# Thioredoxin nanobody: side chains at a mixed acidic and greasy site

The patch of thioredoxin studied here sets a binder two problems at once. Acidic side chains flank an exposed tryptophan, so a binder must cover a broad aromatic surface without bringing negative charge too close. Beside them, a helix offers small greasy side chains next to an arginine, where oily and charged partners must sit side by side.

The target was thioredoxin from Enterobacterales, a small protein that reduces disulfide bonds in other proteins. The binder was a nanobody, numbered sequentially along the chain shown. Every structure and binding effect described here was computed; none was measured.

Target sequence: MAEMKDYSENNFHEVEWEEGISVVRFHAPWCPPCRSSSDVFEKFAEGLDASVHAGRVNTDTAPALAVRYEIWGLPTVIMFRDGQEVKRINGVKSLSVYRNAFEKI

Starting nanobody: QVKLEESGGGLVQAGGSLRLSCAASGSTVILSKMGWFRQAPGKEREFVADIHFDDGSAYYADSVKGRFTIYRDNYKNTVYLQMNSLKPEDTAVYYCNAKAEETGKIYWGQGTQVTVSS

In silico complex, binder last:
């Protein structure tokens, strides 16, 4: 199963300059909804084809990314196609919500 | 369609400097960012630096941080890469790229050769 990558300001070019699909979860360690829902996103990511880049951003250590992507609440999942945001899912959601959103991109 | 034209490559001795330029032309497409990748013989193309047009933030590969500076002309779609303290390991073809804001489409230049002799 693919392990999720930790993105920061220094390596986020790997999402922004690449062809294909990326799914990225924005979170923070102090965020109770983030802690309570991390397993759902990880299960979603485990079901993805190996060609899909899955990862997470800690907004405490990468604040410029939080500003750039206008992260107003946590957790937030953004799905990218060819480096462009095509879907945004705010808050704690079920596995089916992530899967249904992914199918439509 | 965006056309990217690189210039400023050449041969330089180790410790020297070069400035690469990349001009985006042939389009009214708004670009969200521009950057530089490089490819040495027998190696994969690698990220060097990029600059975001919305806030001017620049990011660098660890191998060039402190030696290279990317910056833009504030009023046109042109970026520069100032390369200082060049090493033989910096020898590569340097490619400019750009990303359209609305579509996310990525455009690539044809590359400019940088050769650093020992």
């Amino acid at each position: 199963m693919a392990e999720m990558k930790d993105y920061s300001e220094n390596n986020f070019h790997e999402v922004e300059w690449e062809e294909g699909i990326s799914v990225v979860r924005f979170h923070a360690p102090w965020c109770p909804p983030c802690r309570s829902s991390s397993d759902v996103f990880e299960k979603f990511a485990e079901g993805l084809d190996a060609s899909v880049h899955a990862g997470r951003v800690n907004t405490d250590t990468a604040p410029a990314l939080a500003v750039r992507y206008e992260i107003w609440g946590l957790p937030t999942v953004i799905m990218f196609r060819d480096g462009q945001e095509v879907k945004r899912i705010n808050g704690v959601k079920s596995l089916s919500v992530y899967r249904n959103a992914f199918e439509k991109i | 369609q965006v056309k990217l034209e690189e210039s400023g490559g050449g041969l330089v001795q180790a410790g020297g400097s070069l400035r690469l330029s990349c001009a985006a032309s042939g389009s009214t497409v708004i670009l969200s960012k521009m950057g530089w990748f490089r490819q040495a013989p027998g190696k994969e193309r690698e990220f060097v630096a990029d600059i975001h047009f919305d806030d001017g933030s620049a990011y660098y590969a660890d191998s060039v941080k402190g030696r290279f500076t990317i910056y833009r002309d504030n009023y046109k779609n042109t970026v520069y890469l100032q390369m200082n303290s060049l090493k033989p390991e910096d020898t590569a073809v340097y490619y400019c790229n750009a990303k359209a804001e609305e579509t996310g489409k990525i455009y690539w230049g044809q590359g400019t050769q940088v050769t650093v002799s020992s």

On the target, the patch comprised Glu9, Asn10, His13, Glu16 and Trp17, the helix from Ala64 to Tyr69, and the loop around Asp82 and Gly83. The starting nanobody covered Trp17 with residues from all three CDRs and the framework. Each variant below was compared with the working design, meaning the best one so far.

## 1. N97R

N97R likely made a looser binder than the working design, which was kept. Asn97, in CDR3, packed against the target's Trp17, and Arg97 did too. Elsewhere, the binder's His52 gained a hydrogen bond to Arg68 and its Asp62 one to Asn10. These contacts do not explain the loss; one possibility is that a charged side chain suits the tryptophan less well than neutral asparagine.

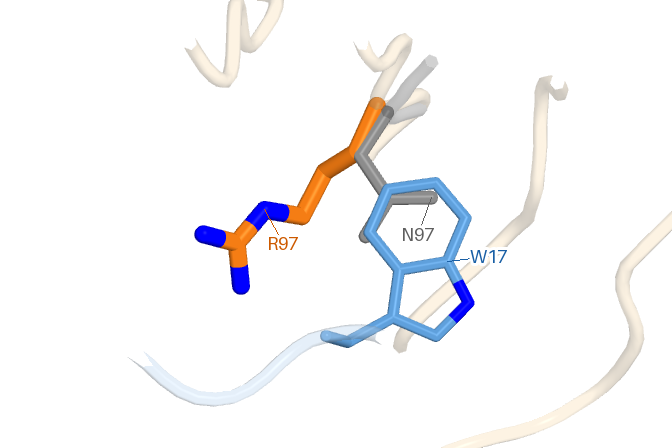
Close-up of N97R beside target Trp17, with the old side chain in gray, the new one in orange and the target in blue. Only one of the repeated predictions is pictured each time, with dashes for its possible hydrogen bonds; the text follows the consensus of the predictions, so the two can differ.

## 2. K33M

The K33M variant was thought to leave the nanobody just as able to bind the target, and the working design stayed as it was. Lys33, in CDR1, formed a salt bridge with Glu16 and packed on Trp17. Met33 lost the salt bridge but lay against both residues. Its greasy contact probably made up for the missing charge.

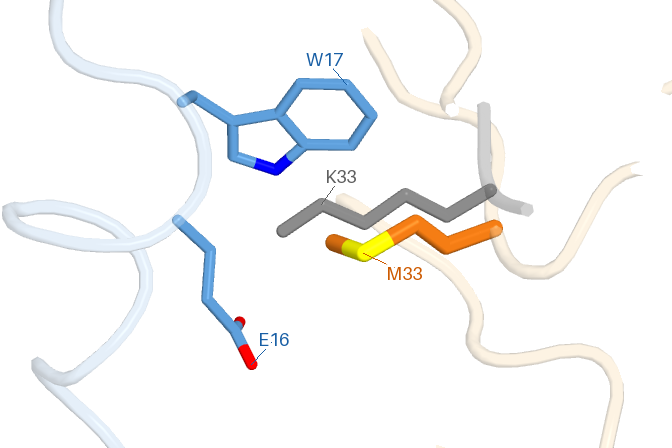
Close-up of K33M with target residues Glu16 and Trp17.

## 3. Y59E

Set against the working design, the Y59E variant was predicted to be a far weaker binder, and it was dropped. Tyr59, in CDR2, packed on the target's Glu9. With glutamate there, the model gave no reliable placement, so no new contacts can be read. Repulsion between the added negative charge and the acidic Glu9 is a likely cause.

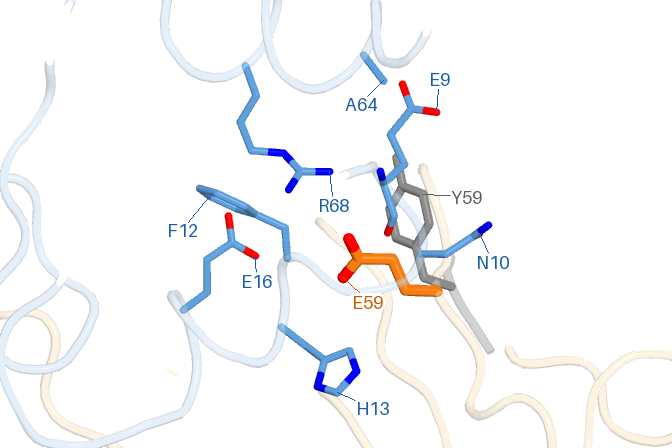
Close-up of Y59E with target residues including Glu9, His13, Glu16, Ala64 and Arg68.

## 4. N97D

Regarding the target, the N97D variant was predicted to be a much worse binder than the working design, which remained in place. This mutation returned to the CDR3 residue that packed on Trp17, now with a negative charge instead of a positive one. No trustworthy pose emerged to show what became of that contact. Since arginine had also been unfavorable here, charge itself may be the difficulty.

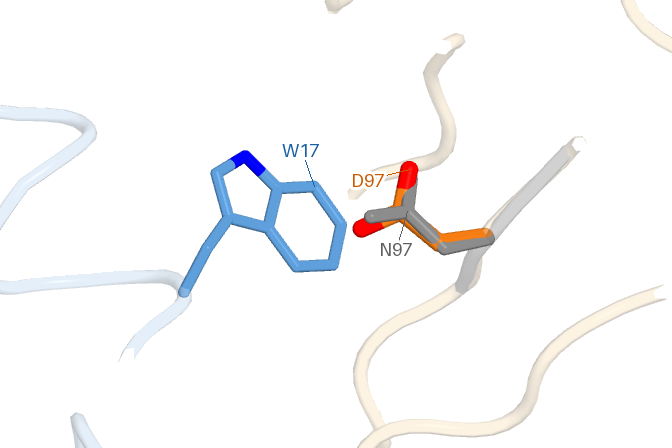
Close-up of N97D, laid onto the earlier design's pose, with target Trp17.

## 5. D50T

On this prediction, D50T would make binding stronger, and it was carried forward into the working design. Asp50, in CDR2, hydrogen-bonded to Trp17 and packed on it, but its negative charge sat close to that of Glu16. Thr50 kept both tryptophan contacts without the charge, and relief from that repulsion probably helped.

The surroundings also shifted. Lys33 exchanged its salt bridge with Glu16 for a hydrogen bond to that residue's backbone, Phe37 reached His13, and Asp54 formed a salt bridge with Arg68. Lys99 lost its hydrogen bonds to the backbones of Glu16 and Gly83.

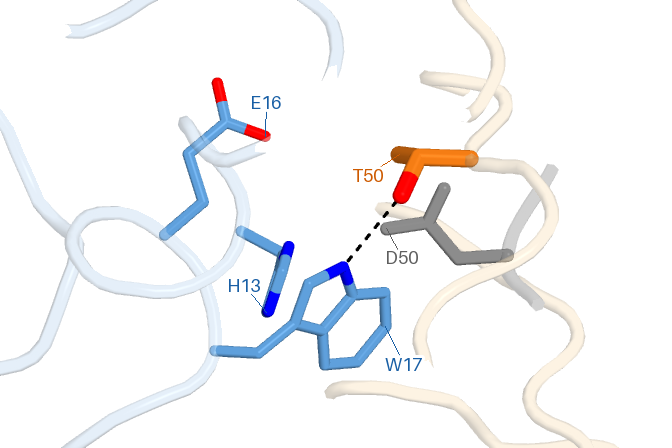
Close-up of D50T with target residues His13, Glu16 and Trp17.

## 6. N97D

Tried again, now alongside Thr50, N97D likely made a far looser binder than the working design, so Asn97 stayed. The asparagine still packed on Trp17 before the change, and the aspartate again had no dependable pose. With Asp50 already gone, a clash between two neighboring binder acids could not be the whole explanation. A poor match between a charged side chain and this tryptophan remained plausible.

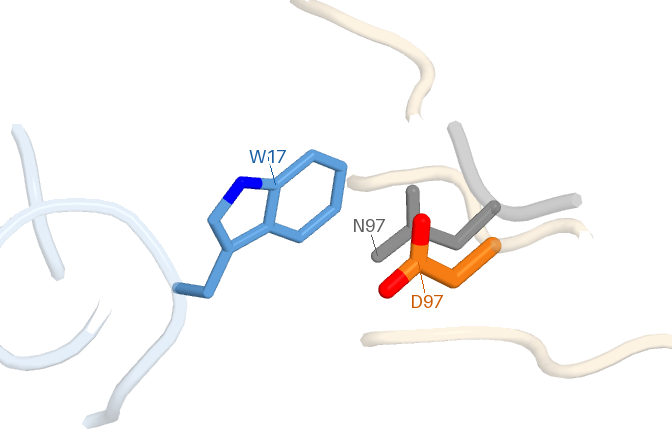
Close-up of N97D in the design carrying Thr50, with target Trp17.

## 7. K99F

The K99F variant was thought to leave the nanobody far less able to bind the target, and it was not adopted. Lys99, in CDR3, packed on Trp17 and hydrogen-bonded to the backbone of the target's Asp82. Phenylalanine might have been expected to enjoy the tryptophan, yet the model could not place it with confidence. Its side chain cannot form the lysine's hydrogen bond, which may account for part of the loss.

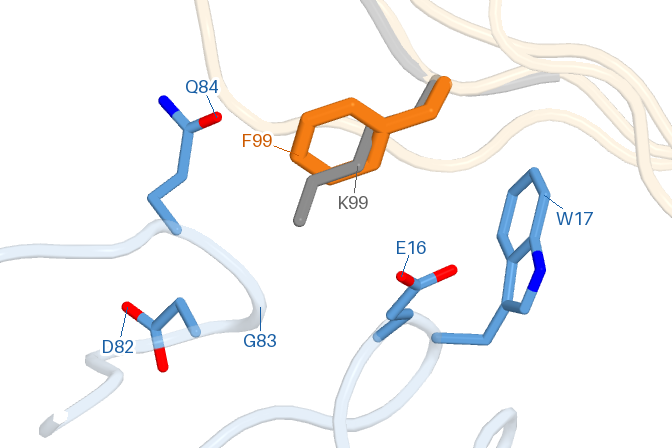
Close-up of K99F, laid onto the earlier design's pose, with target residues Glu16, Trp17, Asp82, Gly83 and Gln84.

## 8. Y59L

Set against the working design, the Y59L variant was predicted to be a stronger binder, and it became the new working design. By this stage Tyr59 packed on Glu9, Phe12, Glu16 and Leu65 and hydrogen-bonded to Glu16. Leu59 gave all that up except Leu65, and added Ala64. A greasy side chain probably suits these two helix residues better than one with a polar hydroxyl.

Nearby, His52 came to pack on Glu16 and Asp55 on Arg68, while Lys99 regained a hydrogen bond to the backbone of Glu16.

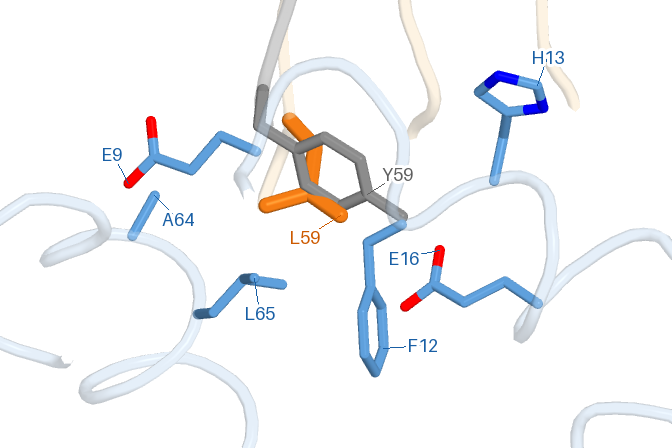
Close-up of Y59L with target residues including Glu9, Phe12, Glu16, Ala64 and Leu65.

## 9. L31F

Regarding the target, the L31F variant was predicted to be as good a binder as the working design, which was left unchanged. Residue 31, in CDR1, had no lasting contact with the target as either leucine or phenylalanine. That probably explains the neutral result, although Lys99 lost its hydrogen bond to the Glu16 backbone.

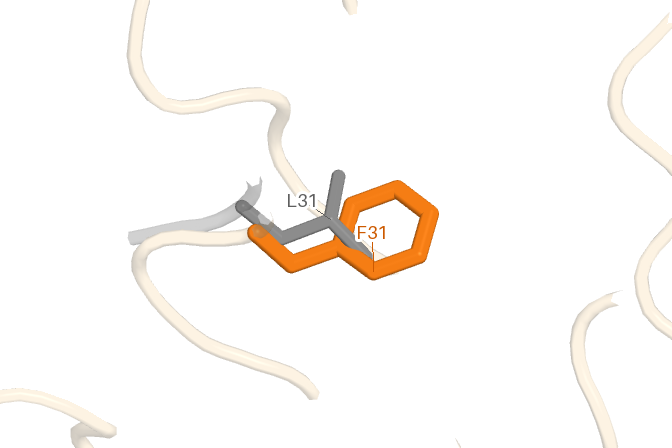
Close-up of L31F, where no target residue is close enough to be drawn.

## 10. H52Y

On this prediction, H52Y would make binding no different, and His52 was retained. From CDR2, the histidine hydrogen-bonded to Glu16 and packed on both Glu16 and Arg68. Tyr52 preserved all of this, since it too is aromatic and able to hydrogen-bond. Around it, Leu59 gained contact with Glu9, but Asp62 came near that same acid, and Asp55 lost its packing on Arg68.

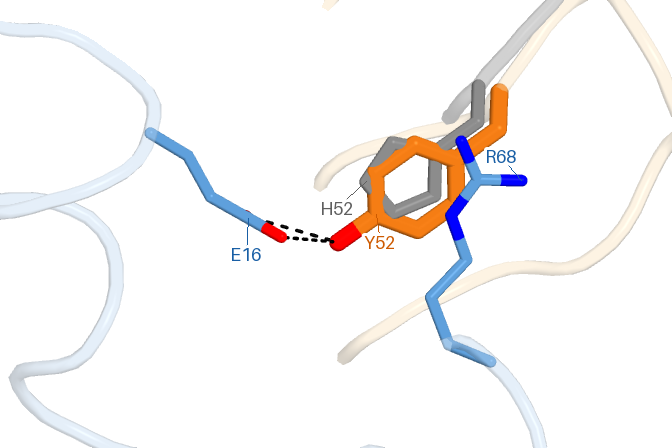
Close-up of H52Y with target residues Glu16 and Arg68.

## 11. A58T

A58T likely made the binder neither tighter nor looser, and the working design did not change. Ala58, in CDR2, only grazed the target's Ala64, and so did Thr58. The slightly larger, more polar side chain had little to act on. Lys99 again lost its hydrogen bond to the Glu16 backbone without a predicted penalty.

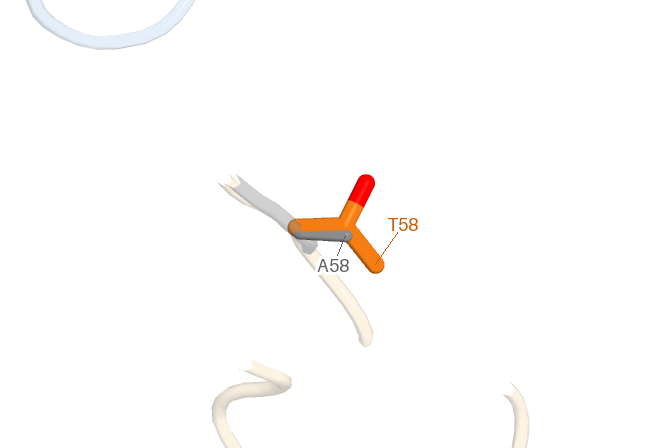
Close-up of A58T, where no target residue is close enough to be drawn.

## 12. S57D

The S57D variant was thought to leave the nanobody far less able to bind the target, and Ser57 was kept. This CDR2 residue made only marginal contact with Arg68, and so did the aspartate, despite its opposite charge. His52 stopped packing on Glu16, Asp55 stopped packing on Arg68, and Asp62 moved near Glu9. These changes point the right way, but do not clearly explain so large a loss.

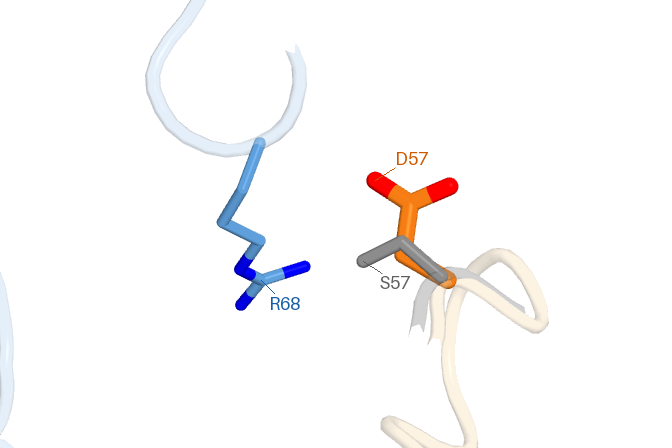
Close-up of S57D with target Arg68.

## 13. S57I

Set against the working design, the S57I variant was predicted to be a stronger binder, and it was taken forward. Where Ser57 had scarcely met Arg68, Ile57 packed on Ala64, Val67 and Arg68. Burying a greasy side chain against this helix probably drove the gain.

Leu59 also touched Glu9. The gain came despite the loss of His52 packing on Glu16, Lys65 packing on Glu9, and the Lys99 hydrogen bond to the Glu16 backbone.

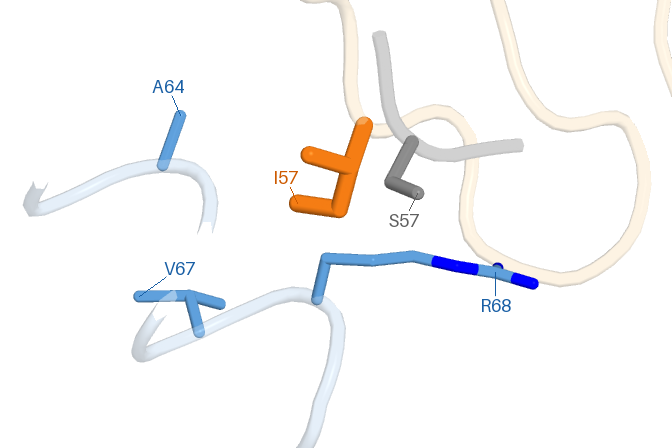
Close-up of S57I with target residues Ala64, Val67 and Arg68.

## 14. H52W

Regarding the target, the H52W variant was predicted to be a worse binder than the working design, so it went no further. His52 hydrogen-bonded to Glu16 and packed on Arg68. Trp52 packed on both residues but lost the hydrogen bond, which tyrosine had kept at this position. That loss probably mattered, though Ile57 also gave up its contact with Ala64.

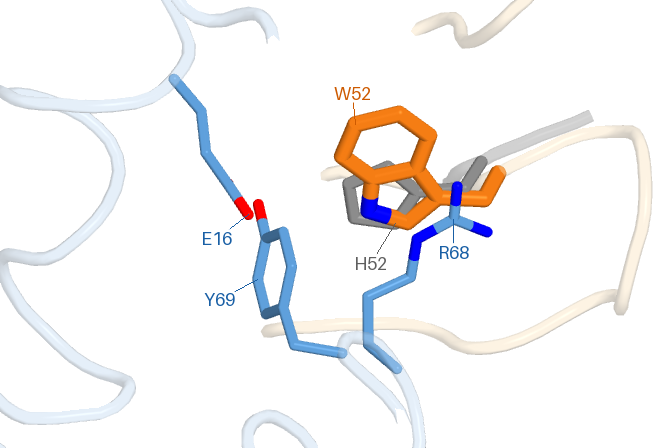
Close-up of H52W with target residues Glu16, Arg68 and Tyr69.

## 15. G35N

On this prediction, G35N would make binding much weaker, and Gly35 stayed. The glycine, in CDR1, lay close to Trp17 with little contact. Asn35 packed on the tryptophan and hydrogen-bonded to it, but Phe37 lost its packing there and Thr50 its hydrogen bond. The bulkier polar side chain probably displaced better partners.

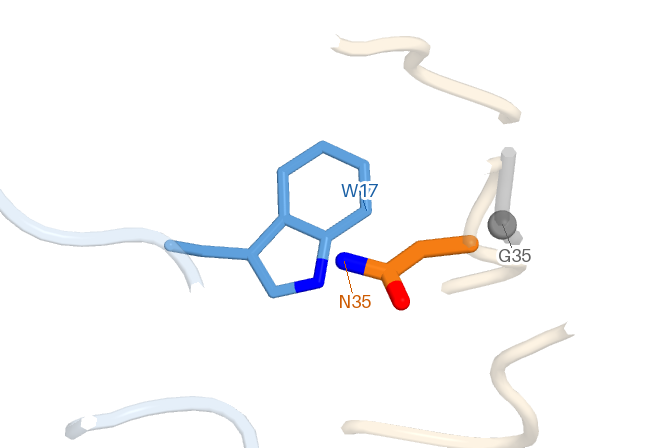
Close-up of G35N with target Trp17.

## 16. D55E

D55E likely made a looser binder than the working design, which was retained. Asp55, in CDR2, packed on Arg68 and formed a salt bridge with it. Glu55 carried the same charge on a longer side chain, yet lost both contacts and sat near the acidic Glu70. Asp54 lost its salt bridge with Arg68 as well. Exchanging attraction for repulsion probably explains the result.

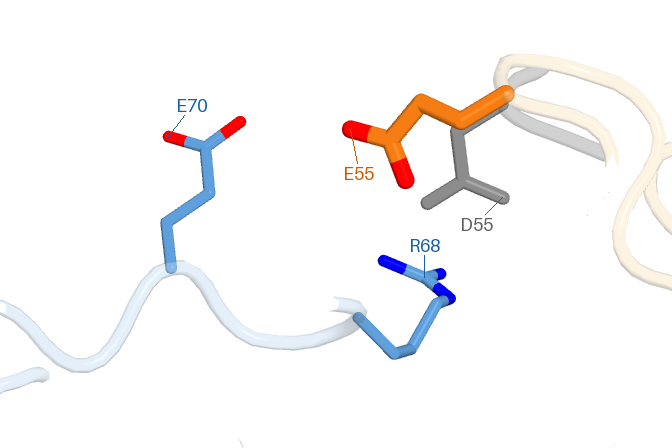
Close-up of D55E with target residues Arg68 and Glu70.

## 17. E101L

The E101L variant was thought to leave the nanobody just as able to bind the target, and Glu101 was left in place. Neither glutamate nor leucine made a stable contact from this CDR3 position. Removing a charge so far from the interface probably had little to influence.

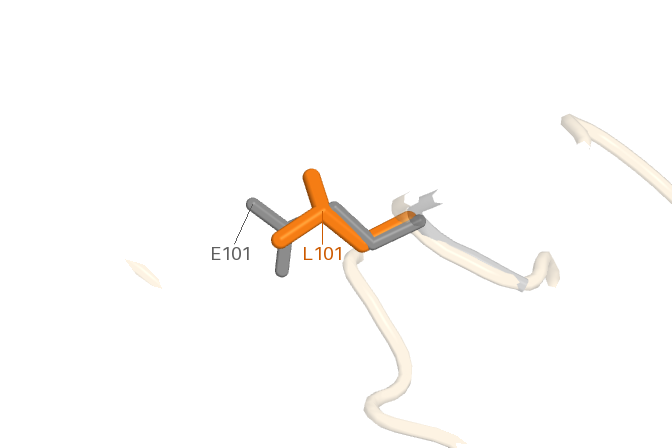
Close-up of E101L, where no target residue is close enough to be drawn.

## 18. I57F

Set against the working design, the I57F variant was predicted to be a far weaker binder, and Ile57 was kept. Phe57 packed on the same three residues, Ala64, Val67 and Arg68. Around it, however, His52 lost its hydrogen bond to Glu16, Lys33 its packing on Glu16, and Asp55 its packing on Arg68. The larger aromatic ring was probably harder to accommodate beside these polar contacts.

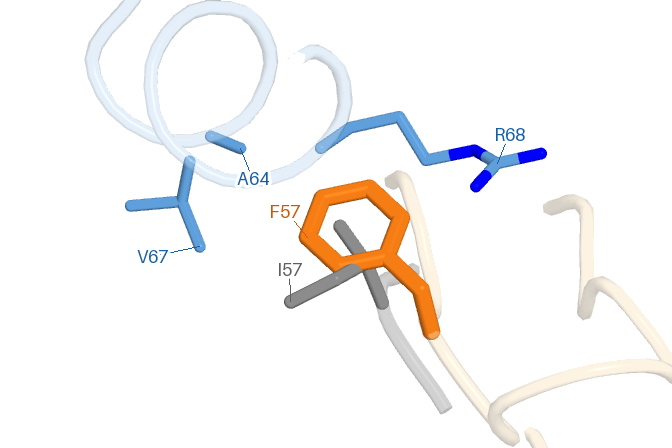
Close-up of I57F with target residues Ala64, Val67 and Arg68.

## The final design

The best design carried D50T, Y59L and S57I, and was predicted to bind far better than the starting nanobody.

Final nanobody: QVKLEESGGGLVQAGGSLRLSCAASGSTVILSKMGWFRQAPGKEREFVATIHFDDGIALYADSVKGRFTIYRDNYKNTVYLQMNSLKPEDTAVYYCNAKAEETGKIYWGQGTQVTVSS

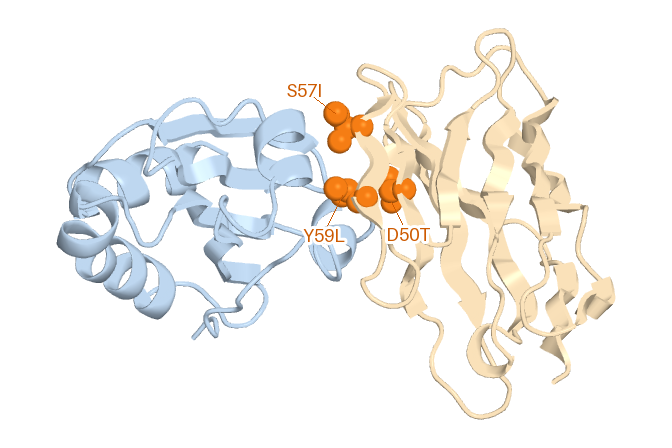
The whole final complex, with the target in pale blue, the binder in pale orange and the side chains that differ from the start as orange spheres.

## What this target wants from a binder

The predictions favored a neutral surface around Trp17. Asn97 outperformed both arginine and aspartate, Gly35 outperformed asparagine, and Thr50 outperformed an aspartate that crowded Glu16. Lys99 was preferred to phenylalanine, so an extra aromatic ring was not automatically an advantage. At position 33, lysine and methionine looked equivalent, though only in the starting design.

Against the helix, the predictions favored medium-sized aliphatic side chains: leucine at 59, facing Ala64 and Leu65, and isoleucine at 57, facing Ala64, Val67 and Arg68. Acids were strongly unfavorable at both positions, as was phenylalanine at 57.

Between these regions, position 52 favored histidine or tyrosine, which kept a hydrogen bond to Glu16, over tryptophan, which did not. Asp55 suited Arg68 better than the longer glutamate did. Positions 31, 58 and 101 tolerated the single changes tried, so they offered little leverage.

The main things to avoid were new negative charge near Glu9 or Glu16, and bulk that disturbed established contacts. Phe37, Phe47, Asp54 and Ile106 also touched the target in the final model, but they were never varied, so their importance remains untested even in prediction.